Student: The target is the probable RNA-binding protein YqeI, from Bacillales: MLTSKQKKHLRAESHHVQPIFQVGKAGVNENMTTQMEEALEKRELIKVSILQNCFEDNKEVADQIAKSTGAQIVQVIGNTIILYKESKENKQIELP

The starting minibinder is: SEEEEEEERLERAFRRELRRARRAGDEELAEVIAQLLGNFRRAVRAGVADLRRSFARFLDSLQ

The predicted pose of the binder on its target:
Amino acid sequence: MLTSKQKKHLRAESHHVQPIFQVGKAGVNENMTTQMEEALEKRELIKVSILQNCFEDNKEVADQIAKSTGAQIVQVIGNTIILYKESKENKQIELP
Amino acid sequence: SEEEEEEERLERAFRRELRRARRAGDEELAEVIAQLLGNFRRAVRAGVADLRRSFARFLDSLQ
Repeated sequence: MLTSKQKKHLRAESHHVQPIFQVGKAGVNENMTTQMEEALEKRELIKVSILQNCFEDNKEVADQIAKSTGAQIVQVIGNTIILYKESKENKQIELP
Repeated sequence: SEEEEEEERLERAFRRELRRARRAGDEELAEVIAQLLGNFRRAVRAGVADLRRSFARFLDSLQ
């Protein structure tokens, strides 16, 4: 479980993260969460954008992704979800 | 470069599979492919090309 201090650190780190993943009408599926998990293993921190044509609640989408990937939610703000997962092979982010 | 050629090959494969799904009337599959194609394009633009194998594995699963 991320502490508030750790989340603040990760939010600052996320400033430079480009949002690759968009969730639209098709919703979240296993292919996408597999790709997210691989991106987390490479980068530890990703941004996911929820498009207006996605009918699922943003909190529910974030929870679904976190459960499927094993990531922790750093922030859900507007249509953006920030996720963190410590890499097994490519540790890059030192948490306070 | 070899990376650019692989990216172009994957892009073409995504478009081909999207067209195939649309011609077959499989709207659910077409939406999944379109969504993943968008993610692939953004990954390429962001320089996170190390995900190419994951995208290729998805395309292979459609065979």

Tutor: All structures and changes in binding here are computed predictions, with no measurement to confirm them.

Student: Binder Leu36 rests against target Asn31 and Met32. Tell me if L36D compromises binding.

Tutor: Yes, predicted binding is compromised, so the starting design remains our reference, the best so far. No reliable placement emerges for the variant. In this setting, aspartate may not repay the loss of leucine's nonpolar contact.

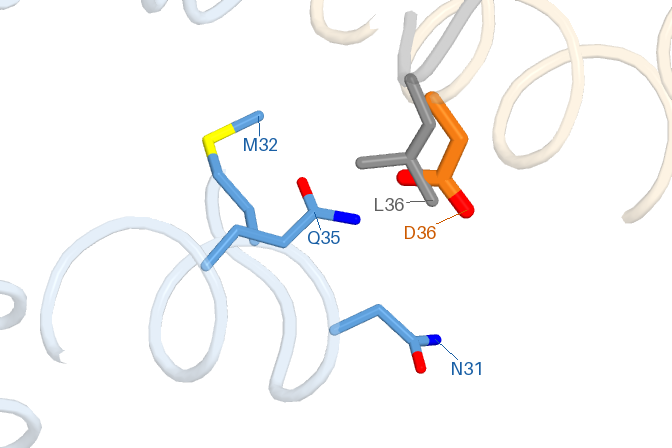
L36D is overlaid on the earlier pose, with the old side chain gray, the new one orange, and target Asn31, Met32 and Gln35 blue. Each close-up shows one of several predicted models, with close polar atoms joined by dashes; the description keeps to bonds found in a majority of the models.

Student: Binder Ser54 hydrogen-bonds to target Glu38. True or false: S54R would favor binding.

Tutor: False; it is predicted to disfavor binding, and serine stays. Arginine beside glutamate sounds attractive, but the complex becomes uncertain. Perhaps the long side chain fits poorly where a small hydroxyl already reaches its partner.

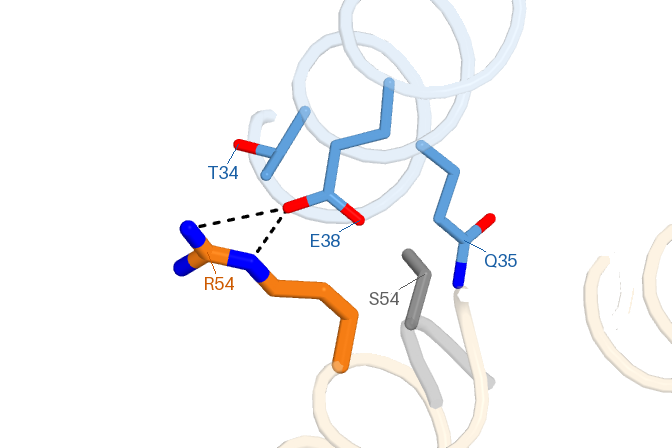
S54R is shown with target Thr34, Gln35 and Glu38.

Student: Binder Ala46 touches target Gln18 and Ile20, and binder Phe55 touches target Gln35. Would A46L with F55Y make the binder better?

Tutor: Probably, yes, and this variant becomes the reference. Both new residues keep the same partners. The binder's own Gln35 gains contact with target Ala26, while binder Arg42 loses a hydrogen bond to the backbone of target Ile20. Leucine may cover Ile20 more fully, but neither substitution can be credited separately.

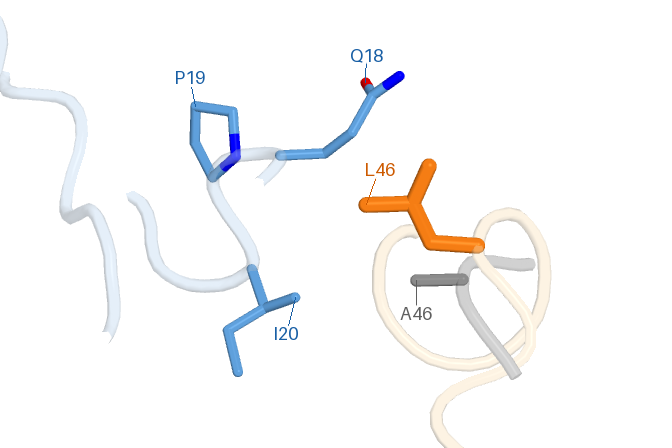
A46L is shown with target Gln18, Pro19 and Ile20.

Student: Binder Gln35 lies against target Val23, Ala26 and Met32 and hydrogen-bonds to the target backbone at Gly24, Ala26 and Gly27. Binder Leu51 touches target Ala39. Does Q35F with L51K make the association less stable?

Tutor: Yes, far less stable in the prediction, so both are dropped. No dependable binding mode appears. Phenylalanine cannot make glutamine's hydrogen bonds, and lysine brings charge to a nonpolar contact; either could be responsible.

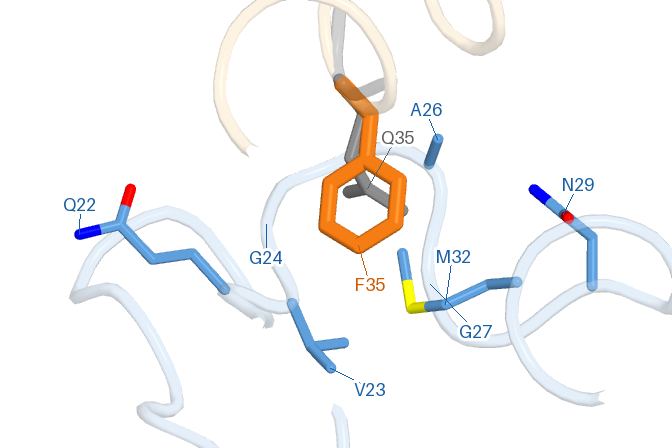
Q35F is overlaid on the earlier pose, near target Val23, Gly24, Ala26, Gly27 and Met32.

Student: Binder Glu31 grazes target Lys25 and Ala26, and binder Leu36 now only brushes target Asn31 and Gln35. Is the variant with E31Q and L36Y a poorer binder than the reference?

Tutor: Yes, it is predicted to be poorer, and the reference stands. Its position on the target is unclear. Removing a negative charge near Lys25 might hurt, as might adding a bulky ring.

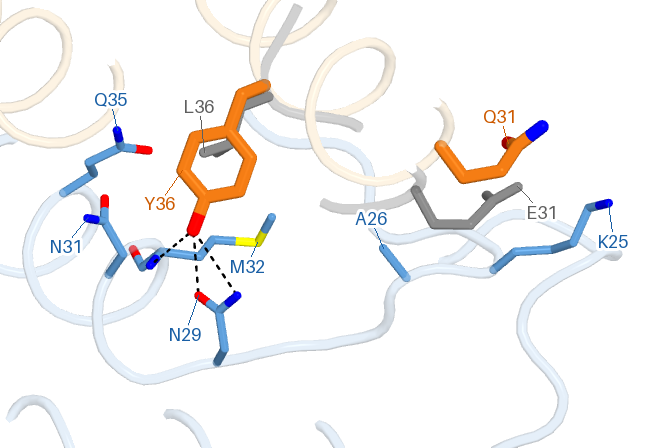
L36Y and E31Q are shown with target Lys25, Ala26, Asn31 and Gln35.

Student: Binder Arg42 lies along target Ile20 and Gln22. Estimate whether R42E improves, impairs or maintains binding.

Tutor: It likely impairs binding and is not kept. There is no trustworthy arrangement to inspect, but arginine's hydrocarbon stretch may be what suits Ile20. Glutamate is shorter and would bring its charge closer to that nonpolar side chain.

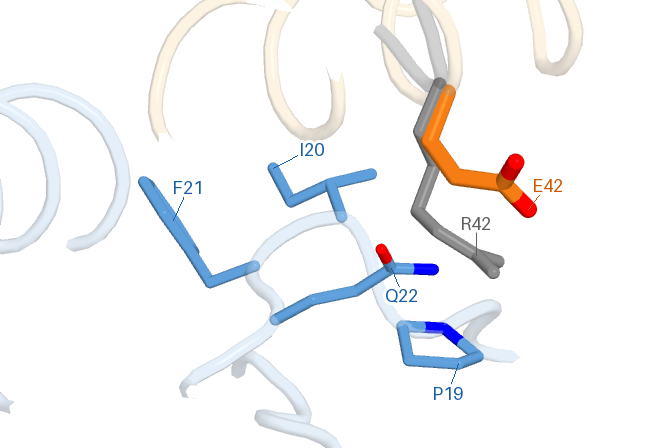
R42E is shown with target Pro19, Ile20, Phe21 and Gln22.

Student: Consider L37K, R42W, L46F and Y55F together. Binder Leu37 has no steady partner, while Arg42 meets target Ile20 and Gln22, Leu46 meets target Gln18 and Ile20, and Tyr55 meets target Gln35. Tell me if these compromise binding.

Tutor: Yes, binding is expected to suffer, so none is retained. The variant finds no settled position. Two large rings might crowd the area around Ile20, though the four effects cannot be separated.

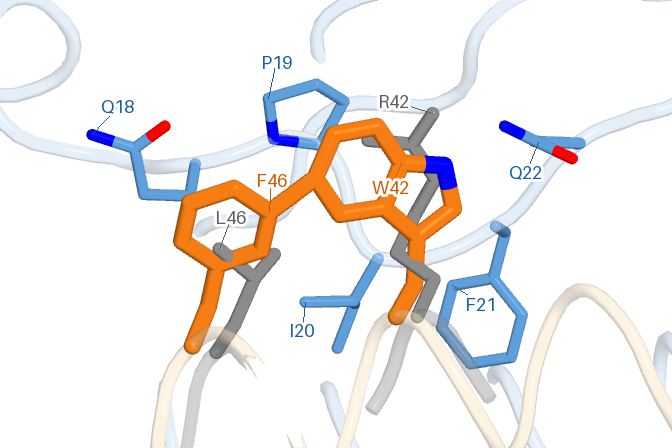
R42W and L46F are shown with target Gln18, Ile20 and Gln22.

Student: Val48, in a binder loop, touches target Ile20. True or false: V48E would favor binding.

Tutor: False; it is predicted to disfavor binding strongly, and valine stays. The bound geometry is uncertain. A plausible cost is stripping water from a carboxylate to place it beside isoleucine.

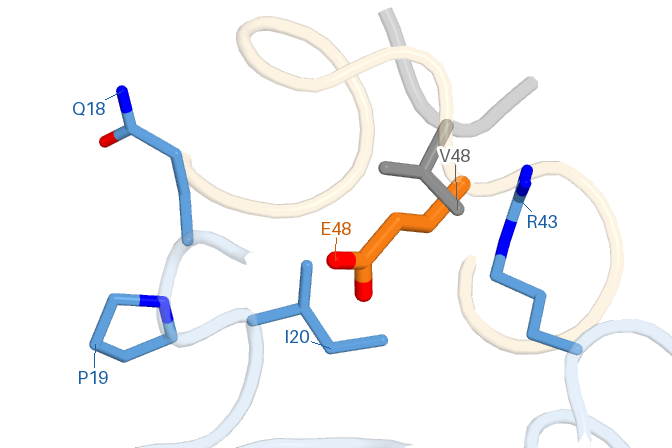
V48E is overlaid on the earlier pose, near target Gln18, Pro19, Ile20 and Arg43.

Student: Binder Gln35 bonds to the target backbone around Gly24. Binder Asn39 touches target Phe21 and Gln22, hydrogen-bonding to the latter's backbone. Binder Asp50 touches target Lys42 and forms a salt bridge with target Arg43, and binder Leu51 meets target Ala39. Would Q35Y, N39L, D50E and L51Y together make the binder better?

Tutor: Probably not; it looks far worse and is discarded. No convincing complex forms in the model. Losing both amides that bond to the target's backbone is a reasonable suspect, but the other substitutions may contribute.

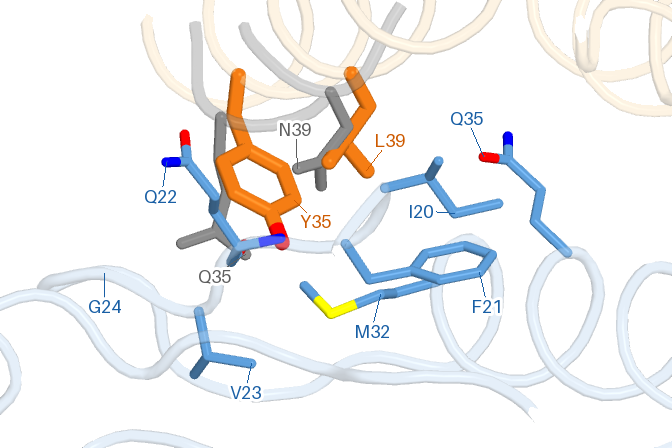
Q35Y and N39L are shown with target Phe21, Gln22, Val23, Gly24 and Met32.

Student: Binder Val32 skims target Ala26 and Asn29. Binder Leu46 meets target Gln18 and Ile20, Val48 also meets Ile20, and Leu51 meets target Ala39. Does combining V32F, L46A, V48L and L51F make the association less stable?

Tutor: Yes, the computed association is much less stable, and the reference holds. With the placement unresolved, I can only suggest that enlarging three side chains and shrinking another spoils the fit, even though all remain nonpolar.

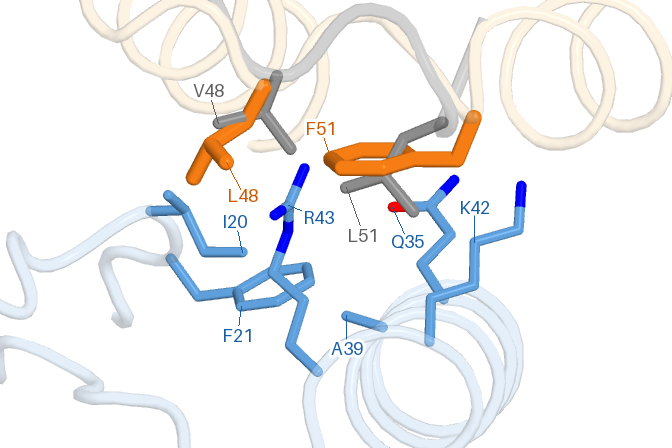
L51F and V48L are overlaid on the earlier pose, near target Ile20, Phe21, Ala39 and Arg43.

Student: Binder Glu31 makes only glancing contact with target Lys25 and Ala26. Is the E31D variant a poorer binder?

Tutor: No, it is predicted to be better and becomes the reference. Asp31 sits against Lys25 and forms a salt bridge with it, although binder Ser54 loses its hydrogen bond to target Glu38. The shorter side chain seems to position the same charge more usefully.

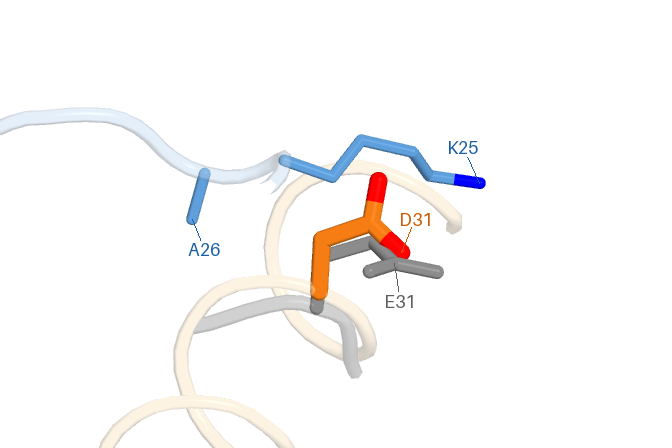
E31D is shown with target Lys25 and Ala26.

Student: In this reference, binder Val48 leans on target Arg43. Estimate whether V48A improves, impairs or maintains binding.

Tutor: It likely impairs binding greatly, so valine remains. Alanine only just reaches target Ile20 and Arg43, which suggests that this version of the interface relies on valine's extra bulk.

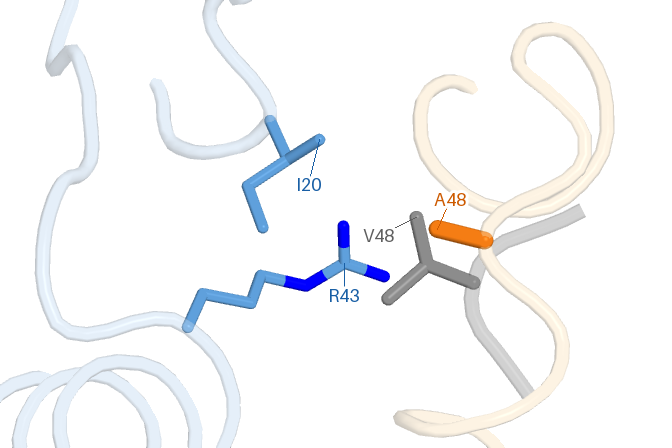
V48A is shown with target Ile20 and Arg43.

Student: Arg53, in the binder's third helix, has no steady contact with the target. Would R53P make the binder better?

Tutor: Probably, yes, and it is carried forward. Proline has no steady contact either, and binder Val48 loses its packing against target Arg43. The contacts don't explain this gain, which is surprising because proline often disrupts helices.

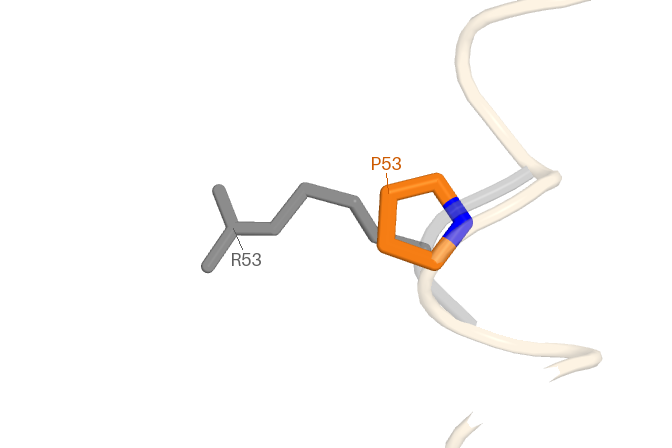
R53P is shown, with no target residue near enough to draw.

Student: Binder Tyr55 rests on target Gln35. Does Y55L make the association less stable?

Tutor: Yes, the modelled association is far less stable, so tyrosine stays. Leucine hardly reaches that glutamine. Binder Leu36 gains contacts with target Asn31, Met32 and Gln35, but binder Asp31 loses packing against target Ala26, as does binder Gln35 against target Val23 and Gly24. The aromatic ring may help seat the whole binder.

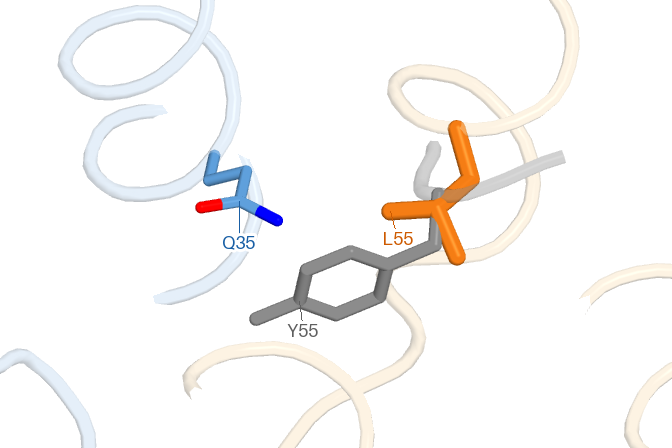
Y55L is shown with target Gln35.

Student: Binder Asp31 pairs with target Lys25 and touches target Ala26, and binder Leu46 touches target Gln18. Binder Ser54 now hydrogen-bonds to target Gln35, and binder Arg57 forms a salt bridge with target Glu38. True or false: D31E, L46V, S54R and R57K together would favor binding.

Tutor: False; predicted binding falls sharply, and all are dropped. The variant has no clear docking position. It undoes the helpful E31D and repeats the unfavorable S54R, which may account for part of the loss.

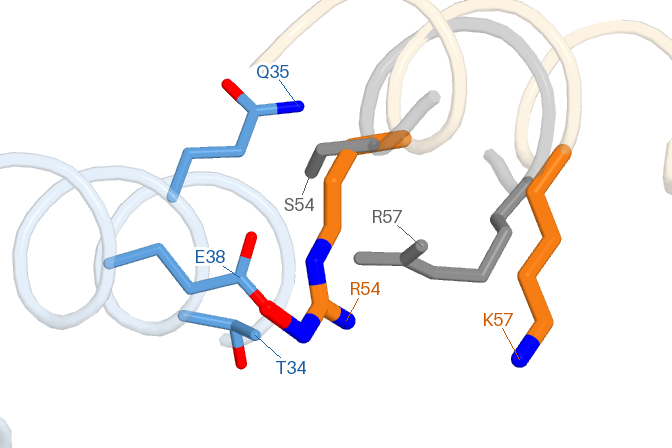
S54R and R57K are shown with target Thr34, Gln35 and Glu38.

Student: Binder Arg42 now hydrogen-bonds to the backbone of target Pro19 and touches target Gln22. Is the R42I variant a poorer binder?

Tutor: No, it is expected to be better and takes over as the reference. Isoleucine nestles against target Ile20 and Gln22, while binder Gln35 loses its hydrogen bond to target Ala26. Taken with R42E, this suggests that compact nonpolar packing matters more here than charge.

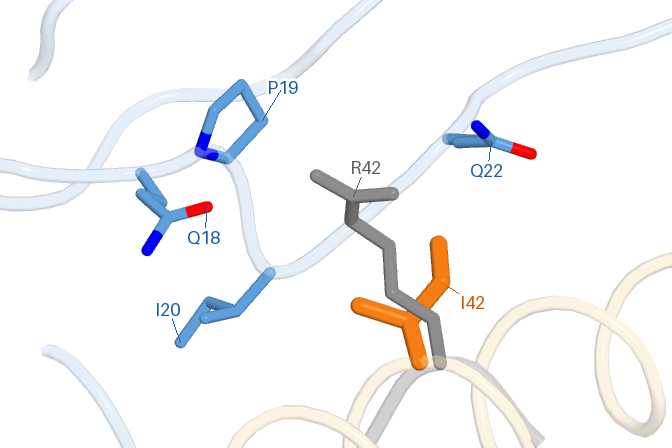
R42I is shown with target Gln18, Pro19, Ile20 and Gln22.

Student: Binder Glu28 and Arg52 have no steady target partners. Binder Leu36 brushes target Asn29, Asn31 and Gln35, and binder Val48 now only grazes target Ile20 and Arg43. Tell me if E28R, L36D, V48A and R52Y together compromise binding.

Tutor: They don't; they are predicted to strengthen it, and all are kept. Asp36 hydrogen-bonds to target Asn31 and Gln35, Ala48 skims target Arg43, and Arg28 and Tyr52 make no steady contact. Binder Leu51 loses contact with target Phe21, and binder Ser54 its hydrogen bond to target Gln35.

L36D and V48A each hurt alone in earlier references, so context appears to matter. The leucine and valine may now be cheaper to replace because they touch so little, but no single substitution can be credited.

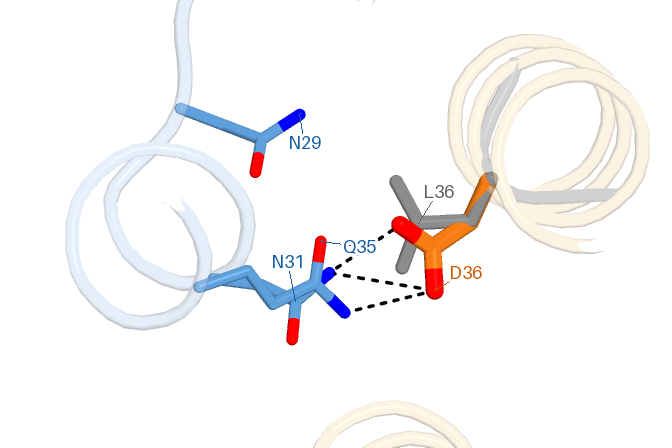
L36D is shown with target Asn29, Asn31 and Gln35.

Student: Which design is best overall?

Tutor: That variant, which is predicted to bind far better than the start. It carries E28R, E31D, L36D, R42I, A46L, V48A, R52Y, R53P and F55Y: SEEEEEEERLERAFRRELRRARRAGDERLADVIAQDLGNFRIAVRLGAADLYPSYARFLDSLQ

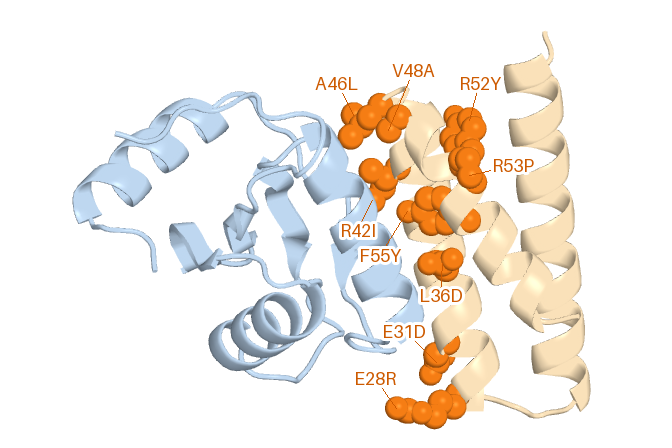
The final complex has the target in pale blue and the binder in pale orange, with side chains that differ from the start as orange spheres.

Student: What does this target want from a binder?

Tutor: Along the binder's second helix, the predictions favor the amides Gln35 and Asn39, which hydrogen-bond to the target backbone at Gly24, Gly27 and Gln22. They favor nonpolar Ile42 and Leu46 against target Ile20, and a short acid, Asp31, beside target Lys25. Binder Asp36 adds hydrogen bonds, though it is favored only as part of the final combination.

On the third helix, they favor an aromatic ring at 55 against target Gln35 and a small residue at 54. The best design also keeps Leu51 on target Ala39 and Phe58 on target Asn31, with salt bridges from Asp50 to target Arg43 and from Arg57 to target Glu38, although no variant isolates these.

The predictions argue against glutamate at binder positions 42 or 48, arginine at 54, leucine at 55, and combinations that replace the amides or add several bulky side chains to the interface. Choices at 36 and 48 appear to depend on the rest of the binder, so they are worth reassessing as it changes.